Biochemist: A phenylalanine sits amid the helices of our target, an HPt domain-containing protein, with several side chains of a helical minibinder gathered around it.

The target sequence is: MDAIFDALRSDAPDLPDVDEKIRRFIALAREVHRAAEVVILEGPAALVEVAERVTHASSDLSHIMRRMAEDARTGDTTRKAEDTALADERERILYQAVKDFRLAARSVIGNTN

The starting binder is: MRRRARESREERFAHGQRLLRLFELLERQFPLQRYLRRLFGPEGSANAEARRDFEDAELRRFIRRVRRAIEAAARAA

Predicted structure:
């Protein structure tokens, strides 16, 4: 049983509000993807690889989260444990990719010494 | 000394703006991502929440750094 949505419903969460947050997350992930594509296309060239890693990890995570949300809504628990582990992994990869991106971007935006 | 000074102010400003846009979007994404991860996970561990807090803070610090770089490029006009 997926107790997360059941617990949310029993605590009287606003289901349209939860659904709106899911849609907003997916939309943000798409905006991140588009902004990263601008970096990939227009440079600086030193940031292409890290921008690709950010967009891939963000896209993967958003897909997994959307699937988990739909499964929870329909009460389907057959992939819950696997998707939870996959989401954890993709979240870690995303944070690492964003860190690597920040470090690479420091060289581009202003080396001052 | 590198020839970085020959890179146009416009190029540095444009690079900064692209980066600022991307990182501001991530700054908006991370809190919502954190909220949804808590909703769909069976349990958020203290370690996972601490990592998310750390990553949010590091991103905000970096955005301030990018904004300062953009402002410096503008003042060089």
């Amino acid at each position: 049983m997926d107790a997360i949505f059941d617990a949310l419903r029993s605590d009287a969460p606003d289901l349209p509000d939860v659904d709106e947050k899911i849609r907003r997350f997916i939309a943000l992930a798409r905006e991140v993807h588009r902004a990263a594509e601008v970096v990939i296309l227009e440079g600086p060239a030193a940031l292409v690889e890290v921008a690709e890693r950010v967009t891939h990890a963000s896209s993967d995570l958003s897909h997994i989260m959307r699937r988990m949300a739909e499964d929870a809504r329909t009460g389907d628990t057959t992939r819950k444990a696997e998707d939870t582990a996959l989401a954890d992994e993709r979240e870690r990869i995303l944070y690492q990719a964003v860190k690597d991106f920040r470090l690479a971007a420091r060289s581009v935006i202003g080396n001052t010494n | 000394m590198r020839r970085r000074a020959r890179e146009s102010r416009e190029e540095r400003f444009a690079h900064g703006q692209r980066l600022l846009r991307l990182f501001e979007l991530l700054e908006r994404q991370f809190p919502l991502q954190r909220y949804l991860r808590r909703l769909f996970g069976p349990e958020g561990s203290a370690n996972a929440e601490a990592r998310r807090d750390f990553e949010d803070a590091e991103l905000r610090r970096f955005i301030r750094r990018v904004r300062r770089a953009i402002e410096a490029a503008a003042r060089a006009a």

How are mutations in the binder judged?

Structural biologist: Every structure and every change in binding here is a computed prediction, with nothing measured in the lab. That phenylalanine is target F25, which faces the binder's first helix. Each round is compared with the parent sequence, the best design so far.

Biochemist: Which way does affinity move with Q to S at position 33 and R to Q at position 51?

Structural biologist: Upward, in the prediction. In the first helix, Q33 lay against target F25 and L61. The smaller S33 keeps F25 and hydrogen-bonds to target E91, as does the neighbouring backbone of binder R34. In the second helix, R51 only grazed the target, and Q51 makes no lasting contact. The new bonds may explain the gain, though neither mutation is tested alone. Both enter the parent sequence.

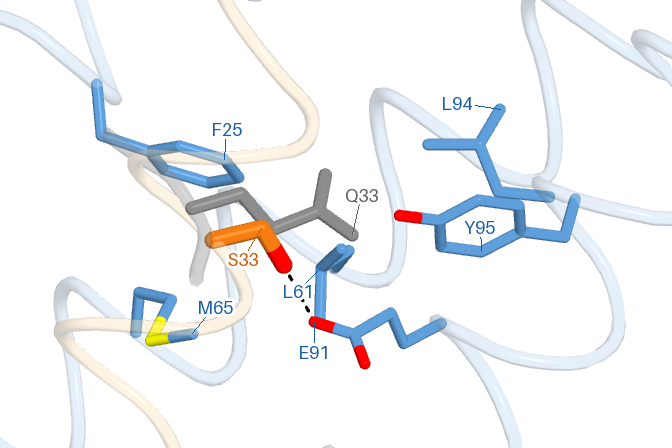
Q to S at binder position 33 near target F25 and E91, with the old side chain gray, the new one orange and target residues blue. Here and below, any dashes link polar atoms that lie close in one sampled model; the text goes by what most predictions agree on, which may be fewer bonds.

Biochemist: How would binding shift with L to R at position 36 and L to F at position 39?

Structural biologist: It is predicted to weaken sharply. Binder L36 nestled among target K21, I22, F25 and M65, while L39 touched target P13 and V18. The variant cannot be placed reliably, so its contacts are unknown. Burying a charge in that largely oily patch is a plausible problem.

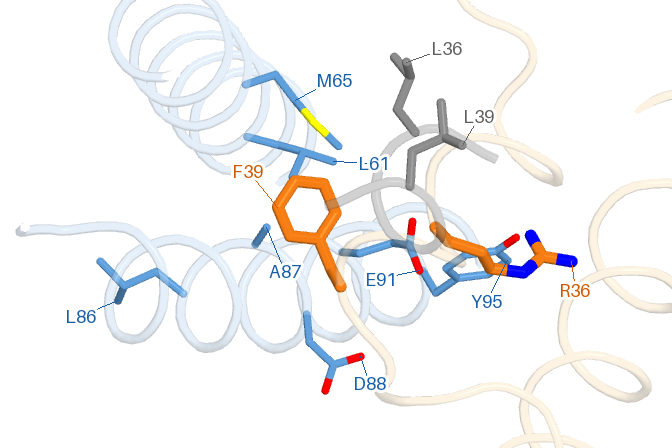
L to R at position 36 and L to F at position 39, overlaid on the parent's pose near target L61, M65 and E91.

Biochemist: What is the effect of F to E at position 30 and F to W at position 40?

Structural biologist: Negative, and strongly so in the model, which finds no convincing arrangement. Binder F30 covered target L94, Y95 and V98, and F40 fitted among target L8, I22, M65, M68 and A69. Glutamate may be too polar for the first site, or tryptophan too bulky for the second.

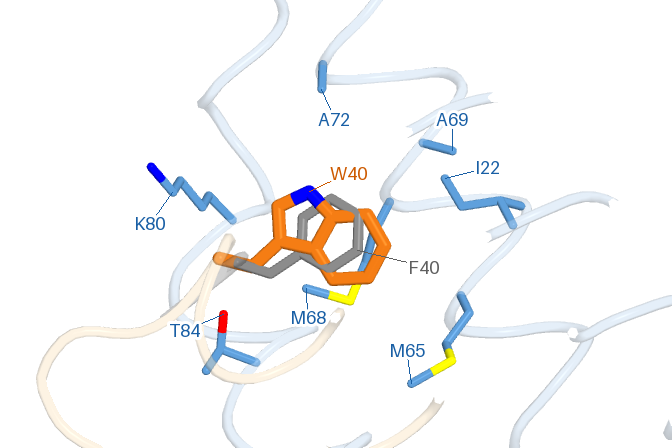
F to W at position 40, with target I22, M65, M68 and A69.

Biochemist: Predict the direction for L to Y at position 26, R to K at position 38 and E to G at position 43.

Structural biologist: Steeply downward for modelled affinity. Binder Y26 meets target V32, V54 and V98 just as leucine did, though a large, polar-tipped ring may suit those valines poorly. Position 38 loses a backbone hydrogen bond with target R9, and glycine could loosen the binder's loop. Any of these might contribute.

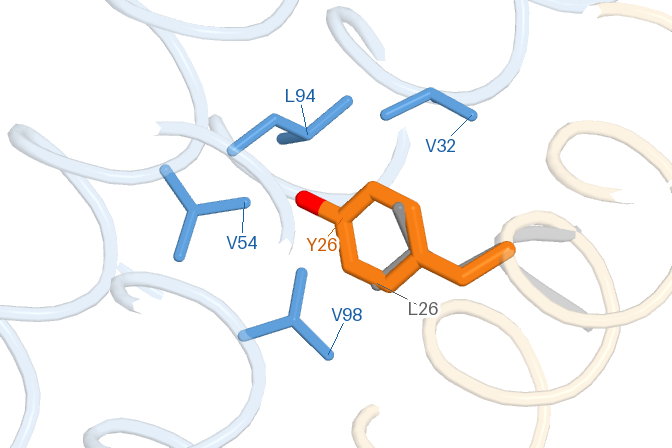
L to Y at position 26, among target V32, V54 and V98.

Biochemist: What happens to binding with Y to R at position 35, F to L at position 40 and F to L at position 62?

Structural biologist: It is expected to weaken greatly. Binder R35 keeps the contact with target K21. L40 retains target M68 and A69 and reaches V18, but gives up L8, I22 and M65. On the binder's second helix, F62 rested on target R102, A105 and R106, whereas L62 merely brushes R102. Both leucines probably leave space that the rings filled.

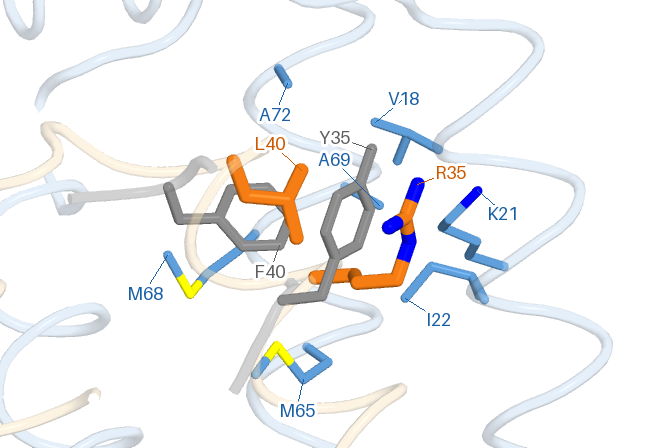
F to L at position 40 and Y to R at position 35, with target K21, I22, M65 and M68.

Biochemist: Your verdict on F to Y at position 30 with F to L at position 62?

Structural biologist: Negative, with a large predicted loss. Binder Y30 keeps target L94, Y95 and V98, while L62 holds R102 but loses A105 and R106. The lost packing points toward position 62, although the added hydroxyl may carry its own cost.

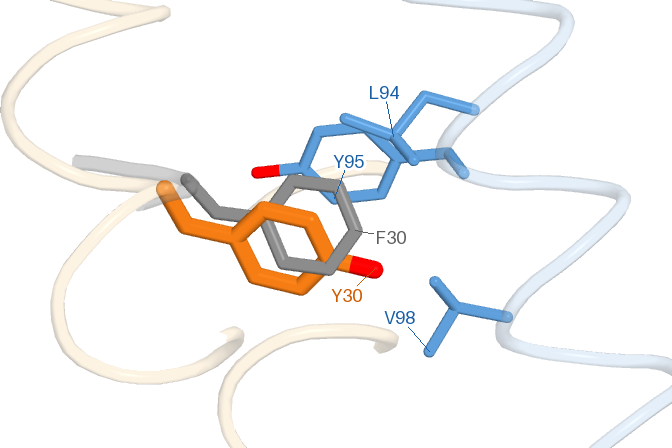
F to Y at position 30, beside target L94, Y95 and V98.

Biochemist: Where does affinity go with L to I at position 25 and F to L at position 62?

Structural biologist: Far down, by the prediction. Binder I25 keeps target E31 and V32 and adds L28. L62 touches target R102 and R106 but misses A105, and binder R65 slips off R106. A flat ring may cover those long arginine side chains better than leucine can.

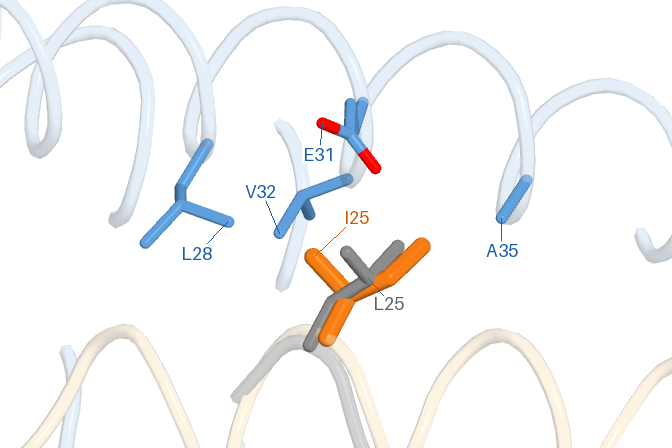
L to I at position 25, with target L28, E31 and V32.

Biochemist: How would binding respond to E to Q at position 58 and L to M at position 59?

Structural biologist: The model has it weakening severely, with no dependable bound structure. In the second helix, E58 formed a salt bridge with target R102, and L59 lightly touched target V98 and R102. Neutral glutamine cannot keep that charge pairing, but these contacts hardly explain so large a loss.

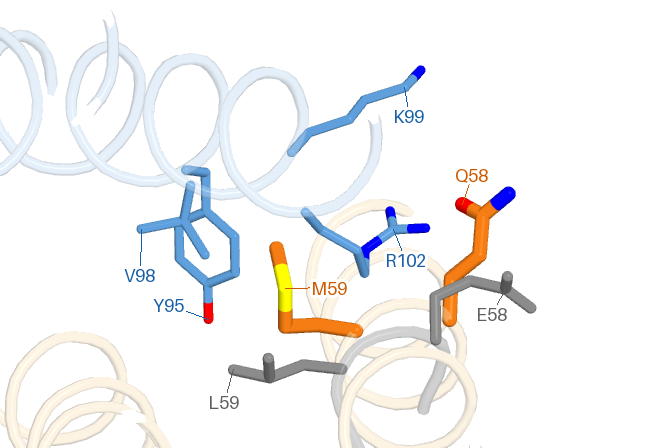
E to Q at position 58 and L to M at position 59, overlaid on the parent's pose near target V98 and R102.

Biochemist: A verdict on F to I at position 23, R to P at position 38 and E to R at position 43?

Structural biologist: Negative, by a wide computed margin. Binder F23 spanned target F101, R102 and A105, while I23 reaches only F101. P38 loses the backbone bond with target R9, and proline tends to distort helices. The loop's R43 gains a salt bridge with target D11, apparently too little to compensate.

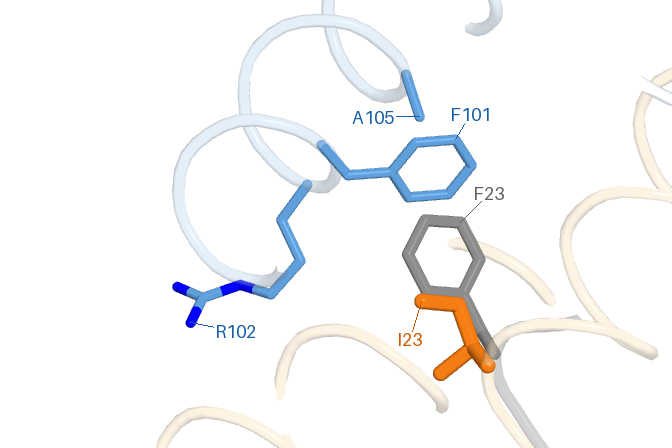
F to I at position 23, facing target F101, R102 and A105.

Biochemist: Which direction for F to M at position 23 and R to K at position 34?

Structural biologist: Downward, with predicted affinity much lower. Binder M23 keeps target F101 and R102 but loses A105, and K34 lacks the backbone bond to target E91. Both substitutes at position 23 miss A105, which suggests the ring's shape matters, though neither appears alone.

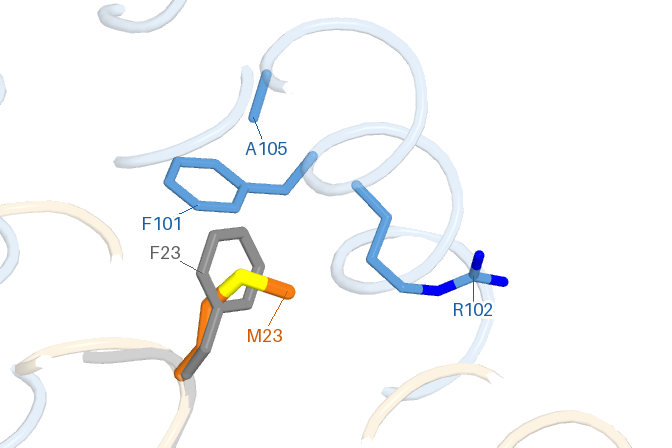
F to M at position 23, facing target F101, R102 and A105.

Biochemist: How would binding shift with R to H at position 18, Q to L at position 29 and A to R at position 72?

Structural biologist: It is predicted to strengthen. Binder L29 gives up glutamine's hydrogen bond to target S58 but stays against F25 and L28, hydrophobic neighbours that plausibly prefer leucine. H18 remains on target V38 and E42 without the former salt bridge, and position 72 has no stable contact before or after. The credit cannot be divided, and all three join the parent sequence.

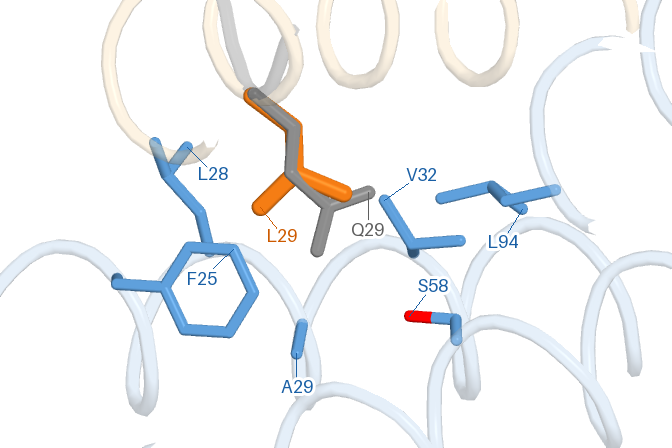
Q to L at position 29, with target F25, L28 and S58.

Biochemist: What is the effect of L to D at position 39, R to Y at position 52 and A to R at position 69?

Structural biologist: Strongly negative in the prediction. Binder R52 formed salt bridges with target D88 and E91 and a hydrogen bond to the D88 backbone. Y52 keeps only the packing on target E91 and Y95. D39 puts a charge against hydrophobic target V18, which leucine only skimmed. R69 reaches further than alanine and bonds to the backbone of target I109.

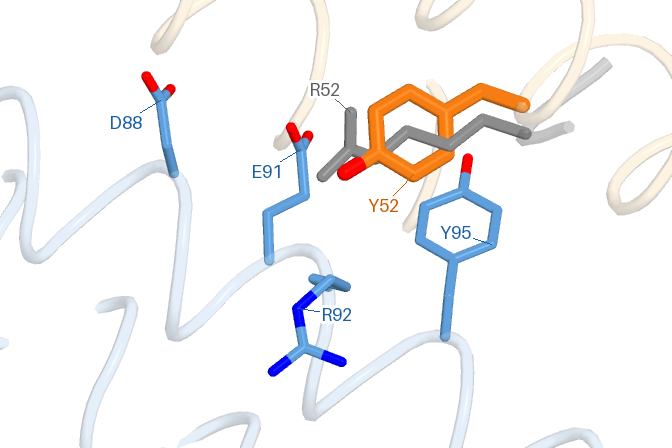
R to Y at position 52, near target D88, E91 and Y95.

Biochemist: And the direction with just R to Y at position 52 and A to R at position 69?

Structural biologist: Downward, though computed affinity falls less, which implies that D39 adds harm in the previous round. Binder R69 lies against target I109, while Y52 touches only target Y95. Losing a positive charge beside the target's acidic pair is the likeliest cost.

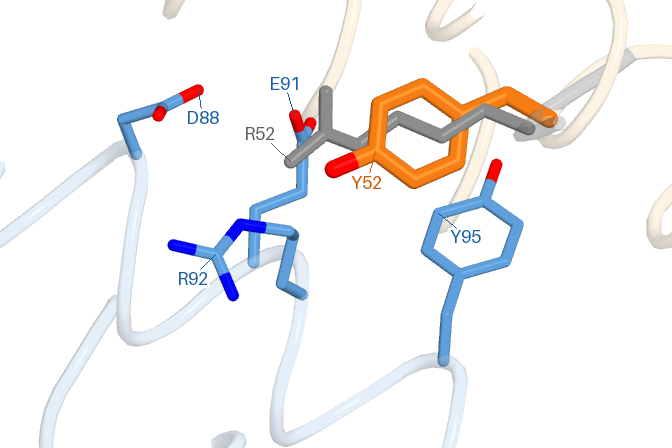
R to Y at position 52, with target D88, E91, R92 and Y95.

Biochemist: What would R to Y at position 12 and F to V at position 30 do to binding?

Structural biologist: Weaken it, according to the model. Binder position 12 goes from no regular contact to a glancing one with target I109. V30 keeps target L94 and Y95 but falls short of V98, and binder S33 and R34 lose their bonds to target E91. Valine may be too small for this site.

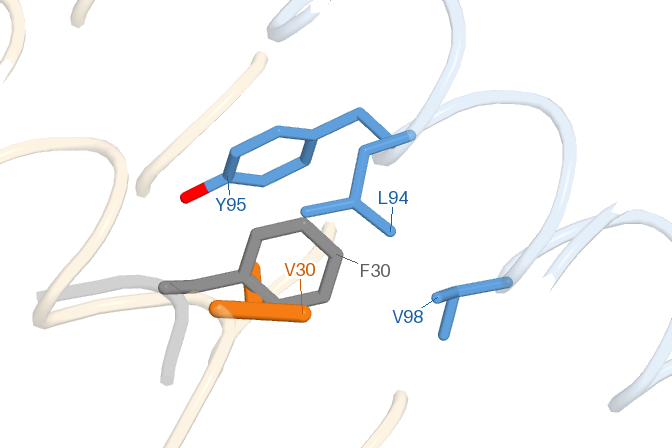
F to V at position 30, beside target L94, Y95 and V98.

Biochemist: R to E at position 28 with A to R at position 69?

Structural biologist: Neutral, as predicted binding hardly moves, so the parent sequence stays. Binder E28 keeps target L28 and adds a salt bridge with R24, while R69 bonds to the backbone of target I109. Such polar contacts may only repay the cost of shedding water. R69 seems tolerated here, which strengthens the earlier suspicion of Y52.

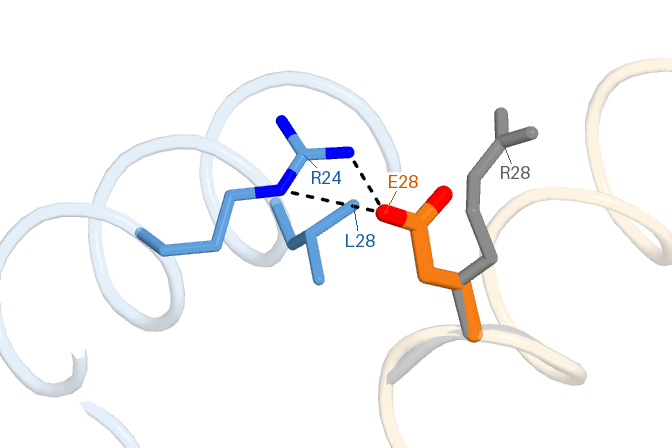
R to E at position 28, with target R24 and L28.

Biochemist: Which way does affinity go with Q to A at position 51 and F to L at position 62?

Structural biologist: Sharply downward in the prediction, and the binder has no trustworthy placement. Binder Q51 had no consistent contact, whereas F62 covered target R102, A105 and R106. Every round containing L62 fares much worse, making it the probable cause, although it always has company.

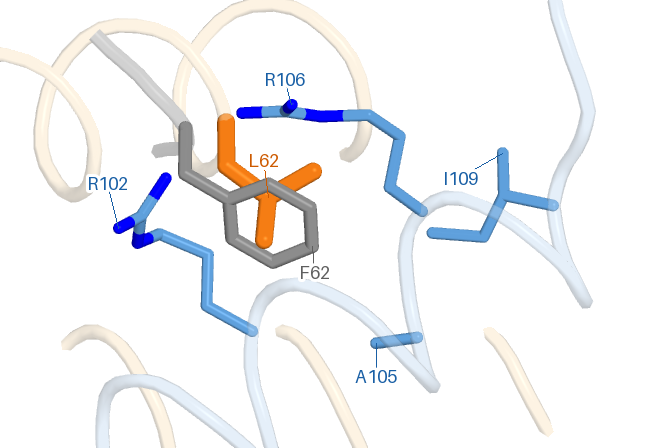
F to L at position 62, near target R102, A105 and R106.

Biochemist: Which design comes out best overall?

Structural biologist: The one carrying H18, L29, S33, Q51 and R72. It is predicted to bind far better than the start, with a confidently modelled interface.

Its sequence is: MRRRARESREERFAHGQHLLRLFELLERLFPLSRYLRRLFGPEGSANAEAQRDFEDAELRRFIRRVRRAIERAARAA

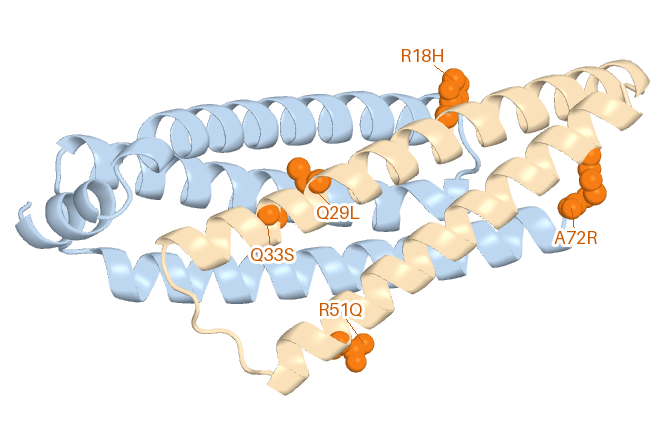
The whole final complex, with the target pale blue, the binder pale orange and side chains that differ from the start as orange spheres.

Biochemist: So what does this target want from a binder?

Structural biologist: The predictions favor a hydrophobic stripe along the binder's first helix. Leucines at 19, 22, 26, 29, 32 and 36 cover the surface around target F101, V32 and F25. Phenylalanines appear to anchor the binder: F23 on target F101, F30 on L94, Y95 and V98, F40 by M68 and A69, and F62 across R102, A105 and R106. The target's acidic D88 and E91 take polar partners, with binder R37 and R52 supplying positive charge and the small S33 a hydrogen bond.

Because the mutations come in groups, these preferences are inferences. They argue against shrinking or otherwise altering the phenylalanines, putting charges at binder positions 30, 36 or 39, enlarging L26, placing proline in the first helix, or removing the charges of R52 and E58. An extra salt bridge at the rim does not ensure better predicted binding, so keep the hydrophobic fit first.